The target is Protein NO VEIN C-terminal domain-containing protein, from Betaproteobacteria bacterium TMED156.

Target sequence: MARNETKLWRKFKEKTPNIIWTRIENSASFGTPDLLGYNKNNTFFTVEMKVIKRYFKFSPHQKSFHIRHPKNSFILAETLAPCSVKLYEGSQILSLVSCTVVPEPLACDFNNISLYLDSL

Starting nanobody, numbered sequentially rather than by an antibody scheme: QVQLQESGGGLVQAGGSLRLSCAASGSIFSRRAMGWYRQAPGKEREFVAGIFRNGVAVYADSVKGRFTISRDNDTVYLQMNSLKPEDTAVYYCAALRRANFLRPSGLAYWGQGTQVTVSS

Modelled complex:
Amino acid sequence: MARNETKLWRKFKEKTPNIIWTRIENSASFGTPDLLGYNKNNTFFTVEMKVIKRYFKFSPHQKSFHIRHPKNSFILAETLAPCSVKLYEGSQILSLVSCTVVPEPLACDFNNISLYLDSL
Amino acid sequence: QVQLQESGGGLVQAGGSLRLSCAASGSIFSRRAMGWYRQAPGKEREFVAGIFRNGVAVYADSVKGRFTISRDNDTVYLQMNSLKPEDTAVYYCAALRRANFLRPSGLAYWGQGTQVTVSS
């Protein structure tokens, strides 16, 4: 699982050449997303990365972060079968953990996700 | 059944402006990414502009700064300024089942198209 998120990050960085990325490695502020991005429109945003088989899992701190930051917080999800990459708004986090219907993503596929993030 | 109807096409001189509209029967727009595509004779249909379900707009490089996509509840608009002869094409509105403007699936809903002709 950690290897799969590392692979997701490497592809994501490669496919988003117009974003300046900062890895957030902060043990003092629980629930902080994995990535801080900055695009050519001078927009900051965050990205939480997840590789999932079927169900999303988030810590209580991750849920709290995304609820409190309804704009410019995103969840990048990769499903392993079939392989598909989706971007969700962070505000969808409670819907994503529901067992009923998976909500619609903002964008699908790395190139389309890059198009979205570049245009924030 | 979802039906998309484009309007606002026509003949305009280079440097002029047109505003296209796309009306949907039903409440499809709030749940889907919406896009404009165009097809010149003998060419493949190409992406022009899209609006993600949260309102973020994206554009093909060839139209950035000249075209603006927007939406209200049941209508999507394309404001086209500083038109050039190479903008001449049939313009199609699309409602995407999968939020991927760069590879719209065969499950996208398409309008009939509206002709835009830009004379020199």

All structures and binding effects here are computed estimates that still need experimental confirmation.

## Round 1: Val56Asn

Val56, in the binder's CDR2 loop, rests against target Tyr116 and Ser119. Per the model, binding after Val56Asn moves downward, so the starting design remains the incumbent. Asn56 keeps only Tyr116, while binder Phe52 loses target Ala107 and binder Asn54 loses its hydrogen bond to target Glu89. A polar amide probably fits this packing site less well, unsettling its neighbors.

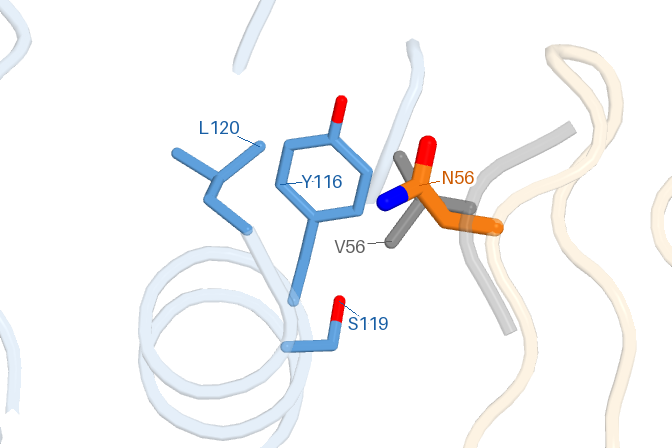
Val56Asn, with the old side chain in gray, the new one in orange, and target Tyr116, Ser119 and Leu120 in blue. Each close-up shows one of several predicted models, with close polar atoms joined by dashes; the text counts only contacts that most of the models share.

## Round 2: Phe52Val

Phe52Val removes a CDR2 ring that lies against target Leu106, Ala107, Asn112 and Tyr116. As modeled, it appears to impair binding severely. The variant cannot be placed reliably on the target, plausibly because valine is too short to cover this largely hydrophobic patch.

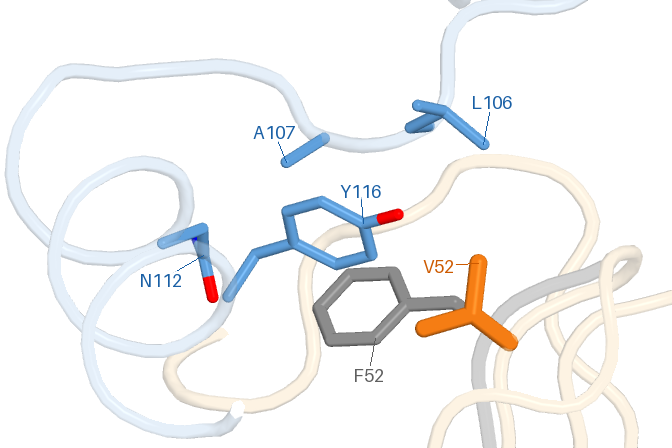
Phe52Val beside target Leu106, Ala107, Asn112 and Tyr116.

## Round 3: Val56His, Val58Gln and Asn100Arg

These replacements alter Val56, on target Tyr116 and Ser119; Val58, on target Leu115; and CDR3's Asn100, on target Asn112. The predicted call is sharply reduced binding, and no dependable complex emerges. Larger, more polar side chains may disrupt the valines' packing, but the blame cannot be divided among the three.

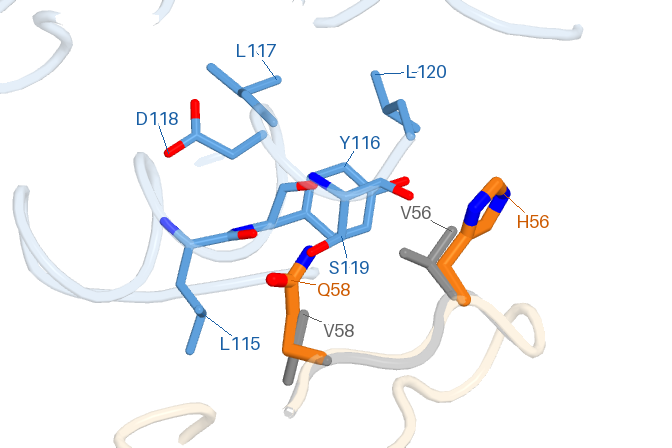
Val56His and Val58Gln overlaid on the incumbent's pose, with target residues Leu115 through Leu120.

## Round 4: Phe52Met and Tyr59Met

Phe52Met changes the ring on target Leu106, Ala107, Asn112 and Tyr116, while Tyr59Met changes a CDR2 residue without a lasting contact. In predicted binding, the variant falls far short of the incumbent, and its placement is uncertain. Together with round 2, this suggests that position 52 needs a flat ring as well as hydrophobicity, although Tyr59Met may contribute.

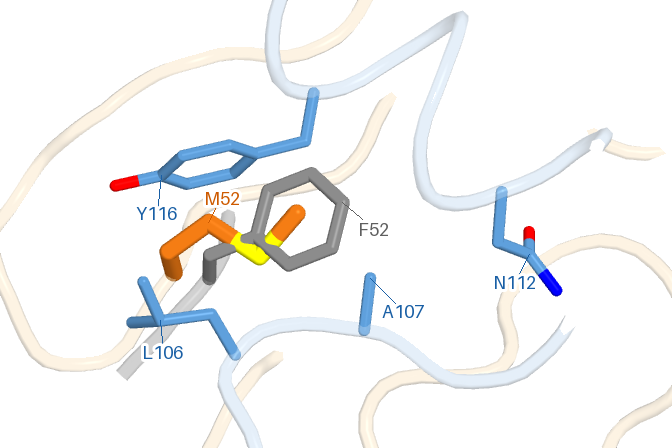
Phe52Met beside target Leu106, Ala107, Asn112 and Tyr116.

## Round 5: Arg98Gln

Arg98Gln neutralizes a CDR3 residue that leans on target Cys108. The model estimates that it boosts binding, and the variant becomes the incumbent. Gln98 has no persistent partner, so contacts do not explain the gain. One possibility is that a positive charge is unwelcome near target Lys86.

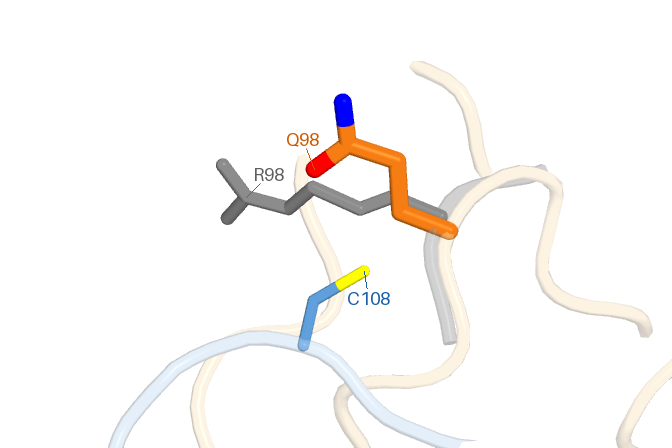
Arg98Gln beside target Cys108.

## Round 6: Asn100Lys

Binder Asn100 sits against target Asn112. With Asn100Lys, predicted binding suffers. Lys100 forms a salt bridge to target Asp109, and binder Phe101 reaches target Leu115. However, the backbone hydrogen bond with target Cys108 shifts from binder Ala99 to Gln98, and binder Phe52 loses target Ala107 and Asn112. The rearrangement apparently costs more than the salt bridge returns.

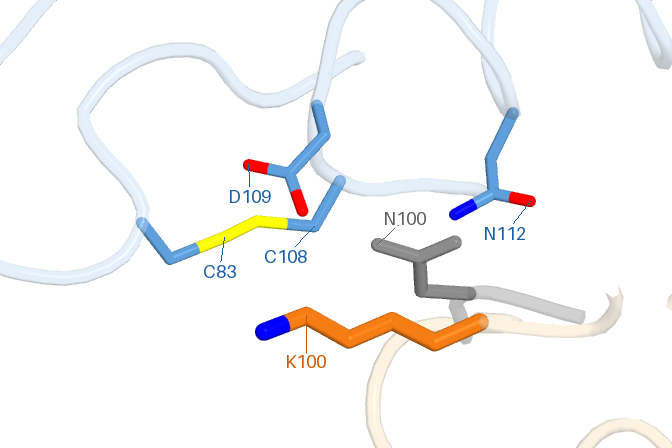
Asn100Lys with target Cys83, Cys108, Asp109 and Asn112.

## Round 7: Ala57Asn and Leu102Ile

Binder Ala57 only grazes target Ser119, whereas Leu102 lies against target Asn111 and Leu115. After Ala57Asn and Leu102Ile, modeled binding moves downward. Asn57 remains peripheral, and Ile102 keeps Asn111 but loses Leu115. Isoleucine branches closer to the backbone, which may spoil that hydrophobic contact, though neither replacement is tested alone.

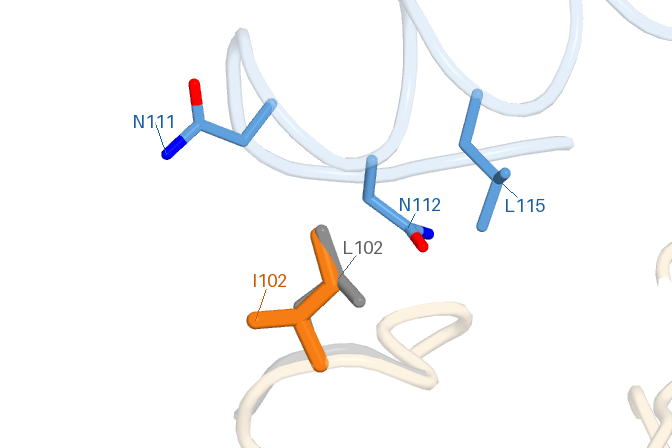
Leu102Ile with target Asn111, Asn112 and Leu115.

## Round 8: Arg103Asn

Binder Arg103 forms a salt bridge with target Asp109 in the starting design but has no stable partner in the incumbent. As modeled, Arg103Asn appears to leave binding about the same, and it is not kept. Asn103 also stays unengaged, consistent with this position contributing little in the current loop.

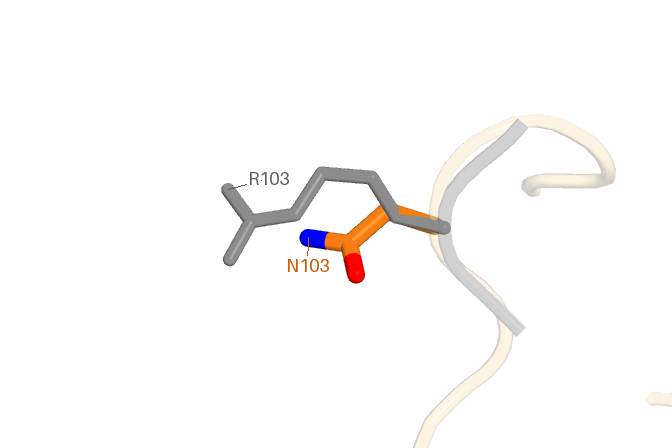
Arg103Asn, with no target residue near enough to draw.

## Round 9: Phe101Tyr

Phe101Tyr adds a hydroxyl to a CDR3 residue whose backbone hydrogen-bonds to target Asn112. The prediction is reduced binding. That bond survives, but neighboring binder Leu102 loses target Leu115. The hydroxyl may nudge the loop, and, as in round 7, losing this leucine contact accompanies a setback.

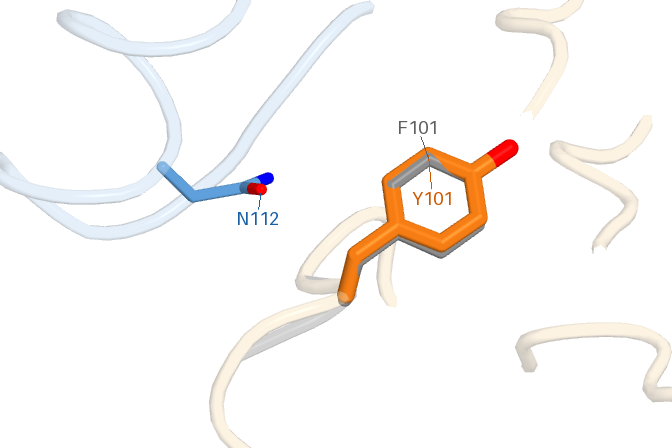
Phe101Tyr beside target Asn112.

## Round 10: Asn100Leu and Phe101Met

Both replaced residues engage target Asn112, Asn100 by packing and Phe101 through its backbone. The variant underperforms the incumbent in predicted binding. Met101 keeps the backbone bond, and Leu100 turns to target Cys108. Binder Gln98 gains target Glu104, Pro105 and Cys108, but binder Ala99 loses both its hydrogen bonds and Phe52 leaves target Asn112. These losses may outweigh the gains.

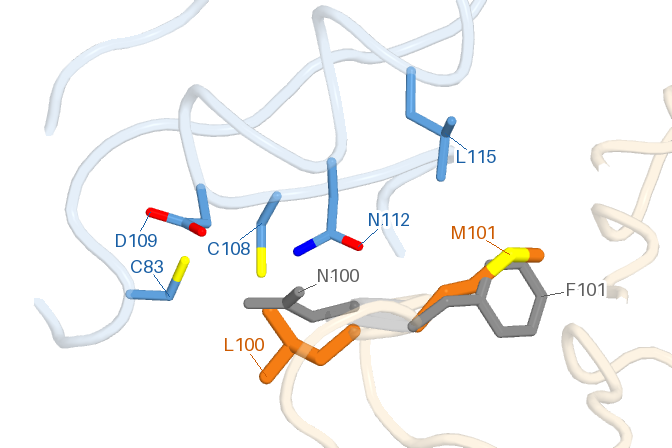
Asn100Leu and Phe101Met with target Cys83, Cys108, Asp109, Asn112 and Leu115.

## Round 11: Arg53Tyr, Val56Leu and Ala99Ile

Binder Arg53 brushes target Gln92 and Glu104 through Leu106, Val56 meets target Tyr116 and Ser119, and Ala99's backbone bonds to target Cys108 and Asn112. The model estimates that replacing all three greatly diminishes binding, and it finds no trustworthy arrangement. Isoleucine may crowd the close backbone approach at position 99, but either other replacement could be responsible.

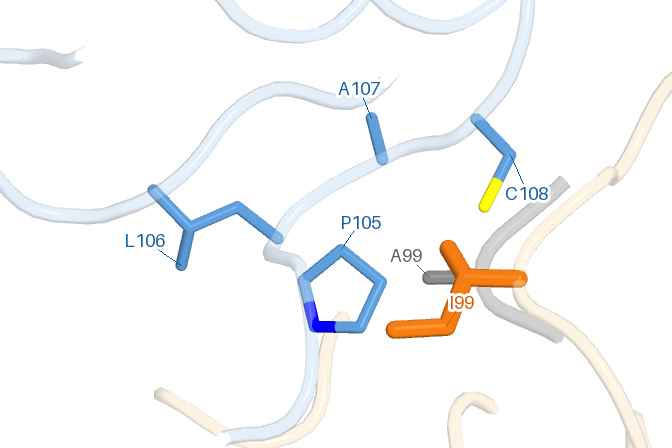
Ala99Ile beside target Pro105, Leu106, Ala107 and Cys108.

## Round 12: Ala99Gly, Asn100Ser and Phe101Gly

This round shrinks three consecutive binder residues that all engage target Asn112, with Ala99 also bonding to target Cys108. Predicted binding suffers badly. The new residues merely skim the target. Binder Phe52 and Leu102 lose contacts too, although Arg53 gains a hydrogen bond to the backbone of target Pro105. Two glycines probably leave the loop too flexible to hold its shape.

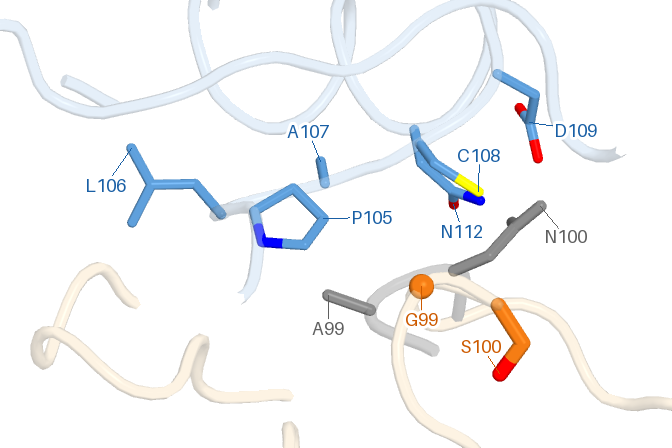
Ala99Gly and Asn100Ser with target Pro105 through Asp109 and Asn112.

## Round 13: Gln98Glu, Ala99Gly and Asn100Lys

In the incumbent, Gln98 has no regular partner, Ala99's backbone bonds to target Cys108 and Asn112, and Asn100 touches target Asn112. The triple variant outperforms it in predicted binding and takes its place.

Glu98 forms a salt bridge with target Lys86, makes backbone hydrogen bonds with target Glu104 and Cys108, and rests on Pro105 and Cys108. Gly99 gives up its hydrogen bonds, and Lys100 settles against Cys108. Binder Arg53, Asn54 and Val56 gain packing with target Glu104, Glu89 and Leu120, respectively, while Phe52 loses target Ala107 and Asn112.

Asn100Lys alone is unfavorable in round 6, so context matters. The new charge pair may anchor the shifted loop, with glycine easing the turn, but the individual contributions are unresolved.

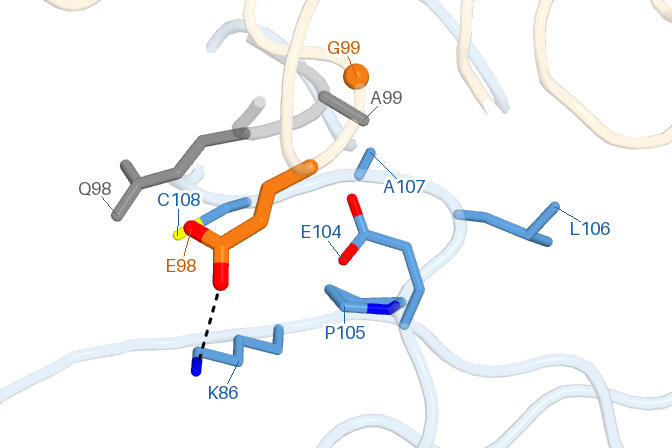
Gln98Glu and Ala99Gly with target Lys86 and Glu104 through Cys108.

## Round 14: Ile28Ser and Phe29Thr

These replacements make two hydrophobic CDR1 residues polar, and neither original holds a target contact. Per the model, binding moves neither clearly up nor down, so the incumbent stays. Ser28 and Thr29 also lie outside the interface, which probably explains the tolerance.

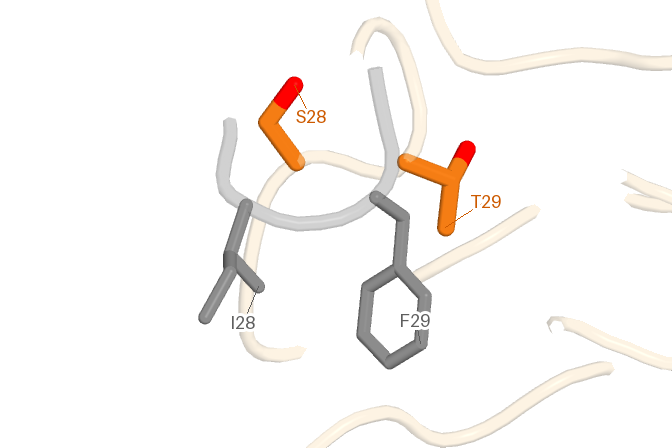
Ile28Ser and Phe29Thr, with no target residue within drawing range.

## Round 15: Val56Ala and Val58Ala

Binder Val56 now touches target Tyr116, Ser119 and Leu120, while Val58 touches target Leu115 and Ser119. Trimming both to alanine appears to leave modeled binding essentially unaffected, and the valines stay. Ala56 keeps Tyr116, Ala58 keeps Leu115, and binder Phe52 picks up Leu115. Small nonpolar side chains seem sufficient here.

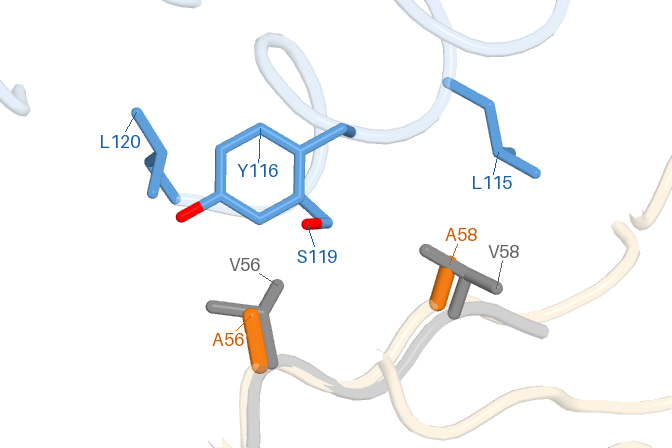
Val56Ala and Val58Ala with target Leu115, Tyr116, Ser119 and Leu120.

## Round 16: Ile28Ser and Arg103Asn

Neither Ile28 nor Arg103 of the incumbent consistently touches the target. The predicted call for replacing both is enhanced binding, and the pair is carried forward. Ser28 remains unengaged, but Asn103 hydrogen-bonds to target Asp109 and Asn112. Those bonds are absent in round 8, so the remodeled CDR3 may now position the short amide to make them. A contribution from Ser28 cannot be excluded.

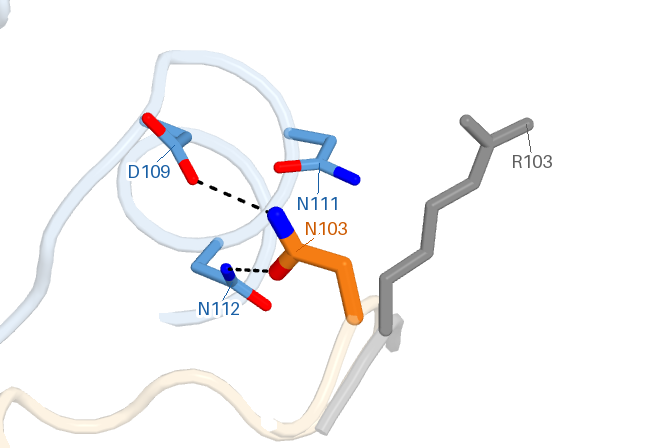
Arg103Asn with target Asp109, Asn111 and Asn112.

## Round 17: Arg53Leu

Binder Arg53 now lies against target Glu104 and forms a salt bridge with it. Predicted binding of the Arg53Leu variant roughly parallels that of the incumbent, which stays. Leu53 keeps the packing without the charge, suggesting that this salt bridge adds little, perhaps because water competes for both partners.

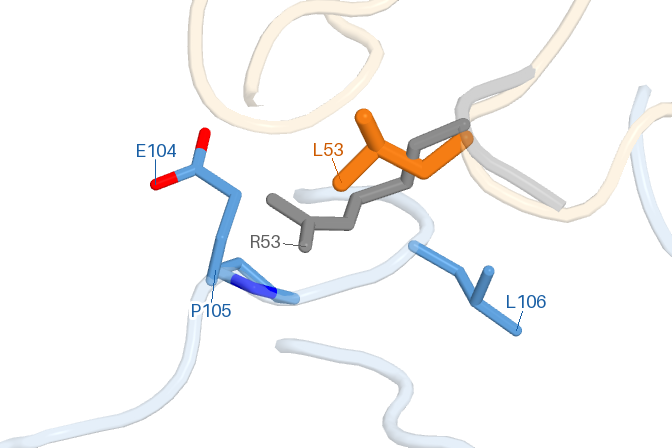
Arg53Leu beside target Glu104, Pro105 and Leu106.

## Round 18: Asn54Val and Phe101Pro

Binder Asn54 nestles against target Glu89, Leu106 and Tyr116, hydrogen-bonding to the tyrosine. Phe101 touches target Leu115 and bonds through its backbone to target Asn112. The model estimates that the two replacements diminish binding drastically, leaving no reliable complex. Valine lacks a hydrogen-bonding side chain, and proline restricts the backbone and removes its amide hydrogen, so either could be damaging.

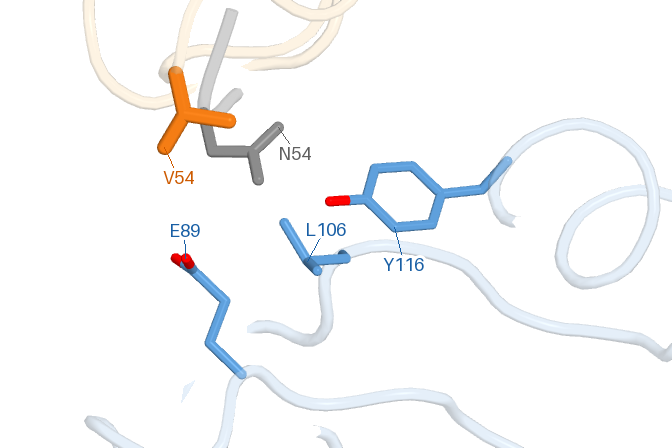
Asn54Val overlaid on the incumbent's pose, with target Glu89, Leu106 and Tyr116.

## The resulting design

The best design overall comes from round 16. It carries Ile28Ser, Arg98Glu, Ala99Gly, Asn100Lys and Arg103Asn, has a confidently modeled interface, and is predicted to bind far better than the start.

Final sequence: QVQLQESGGGLVQAGGSLRLSCAASGSSFSRRAMGWYRQAPGKEREFVAGIFRNGVAVYADSVKGRFTISRDNDTVYLQMNSLKPEDTAVYYCAALREGKFLNPSGLAYWGQGTQVTVSS

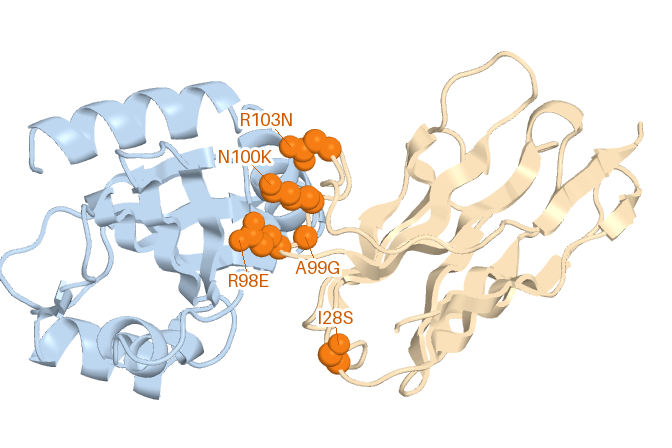
The final complex, with the target in pale blue, the binder in pale orange, and side chains that differ from the start as orange spheres.

In CDR2, the predictions favor an aromatic ring at binder position 52 and a hydrogen-bonding asparagine at 54, both against target Tyr116. Small nonpolar residues at 56 and 58 suit the target helix bearing Leu115, Tyr116 and Ser119. Position 53 accepts arginine or leucine, and CDR1 positions 28 and 29 tolerate polar residues.

In CDR3, they favor glutamate at 98, paired with target Lys86 and backbone-bonded to target Cys108, in combination with binder Gly99 and Lys100. Binder Phe101 and Leu102 supply hydrophobic cover for target Leu115 and backbone bonds to target Asn112. In this loop, asparagine at 103 adds bonds to target Asp109 and Asn112.

The predictions argue against removing the ring at 52, placing asparagine at 56 or tyrosine at 101, and introducing Lys100 alone. Less certainly, because the replacements come in groups, they disfavor bulk at 56, 58 or 99, valine at 54, isoleucine at 102, and glycine or proline at 101.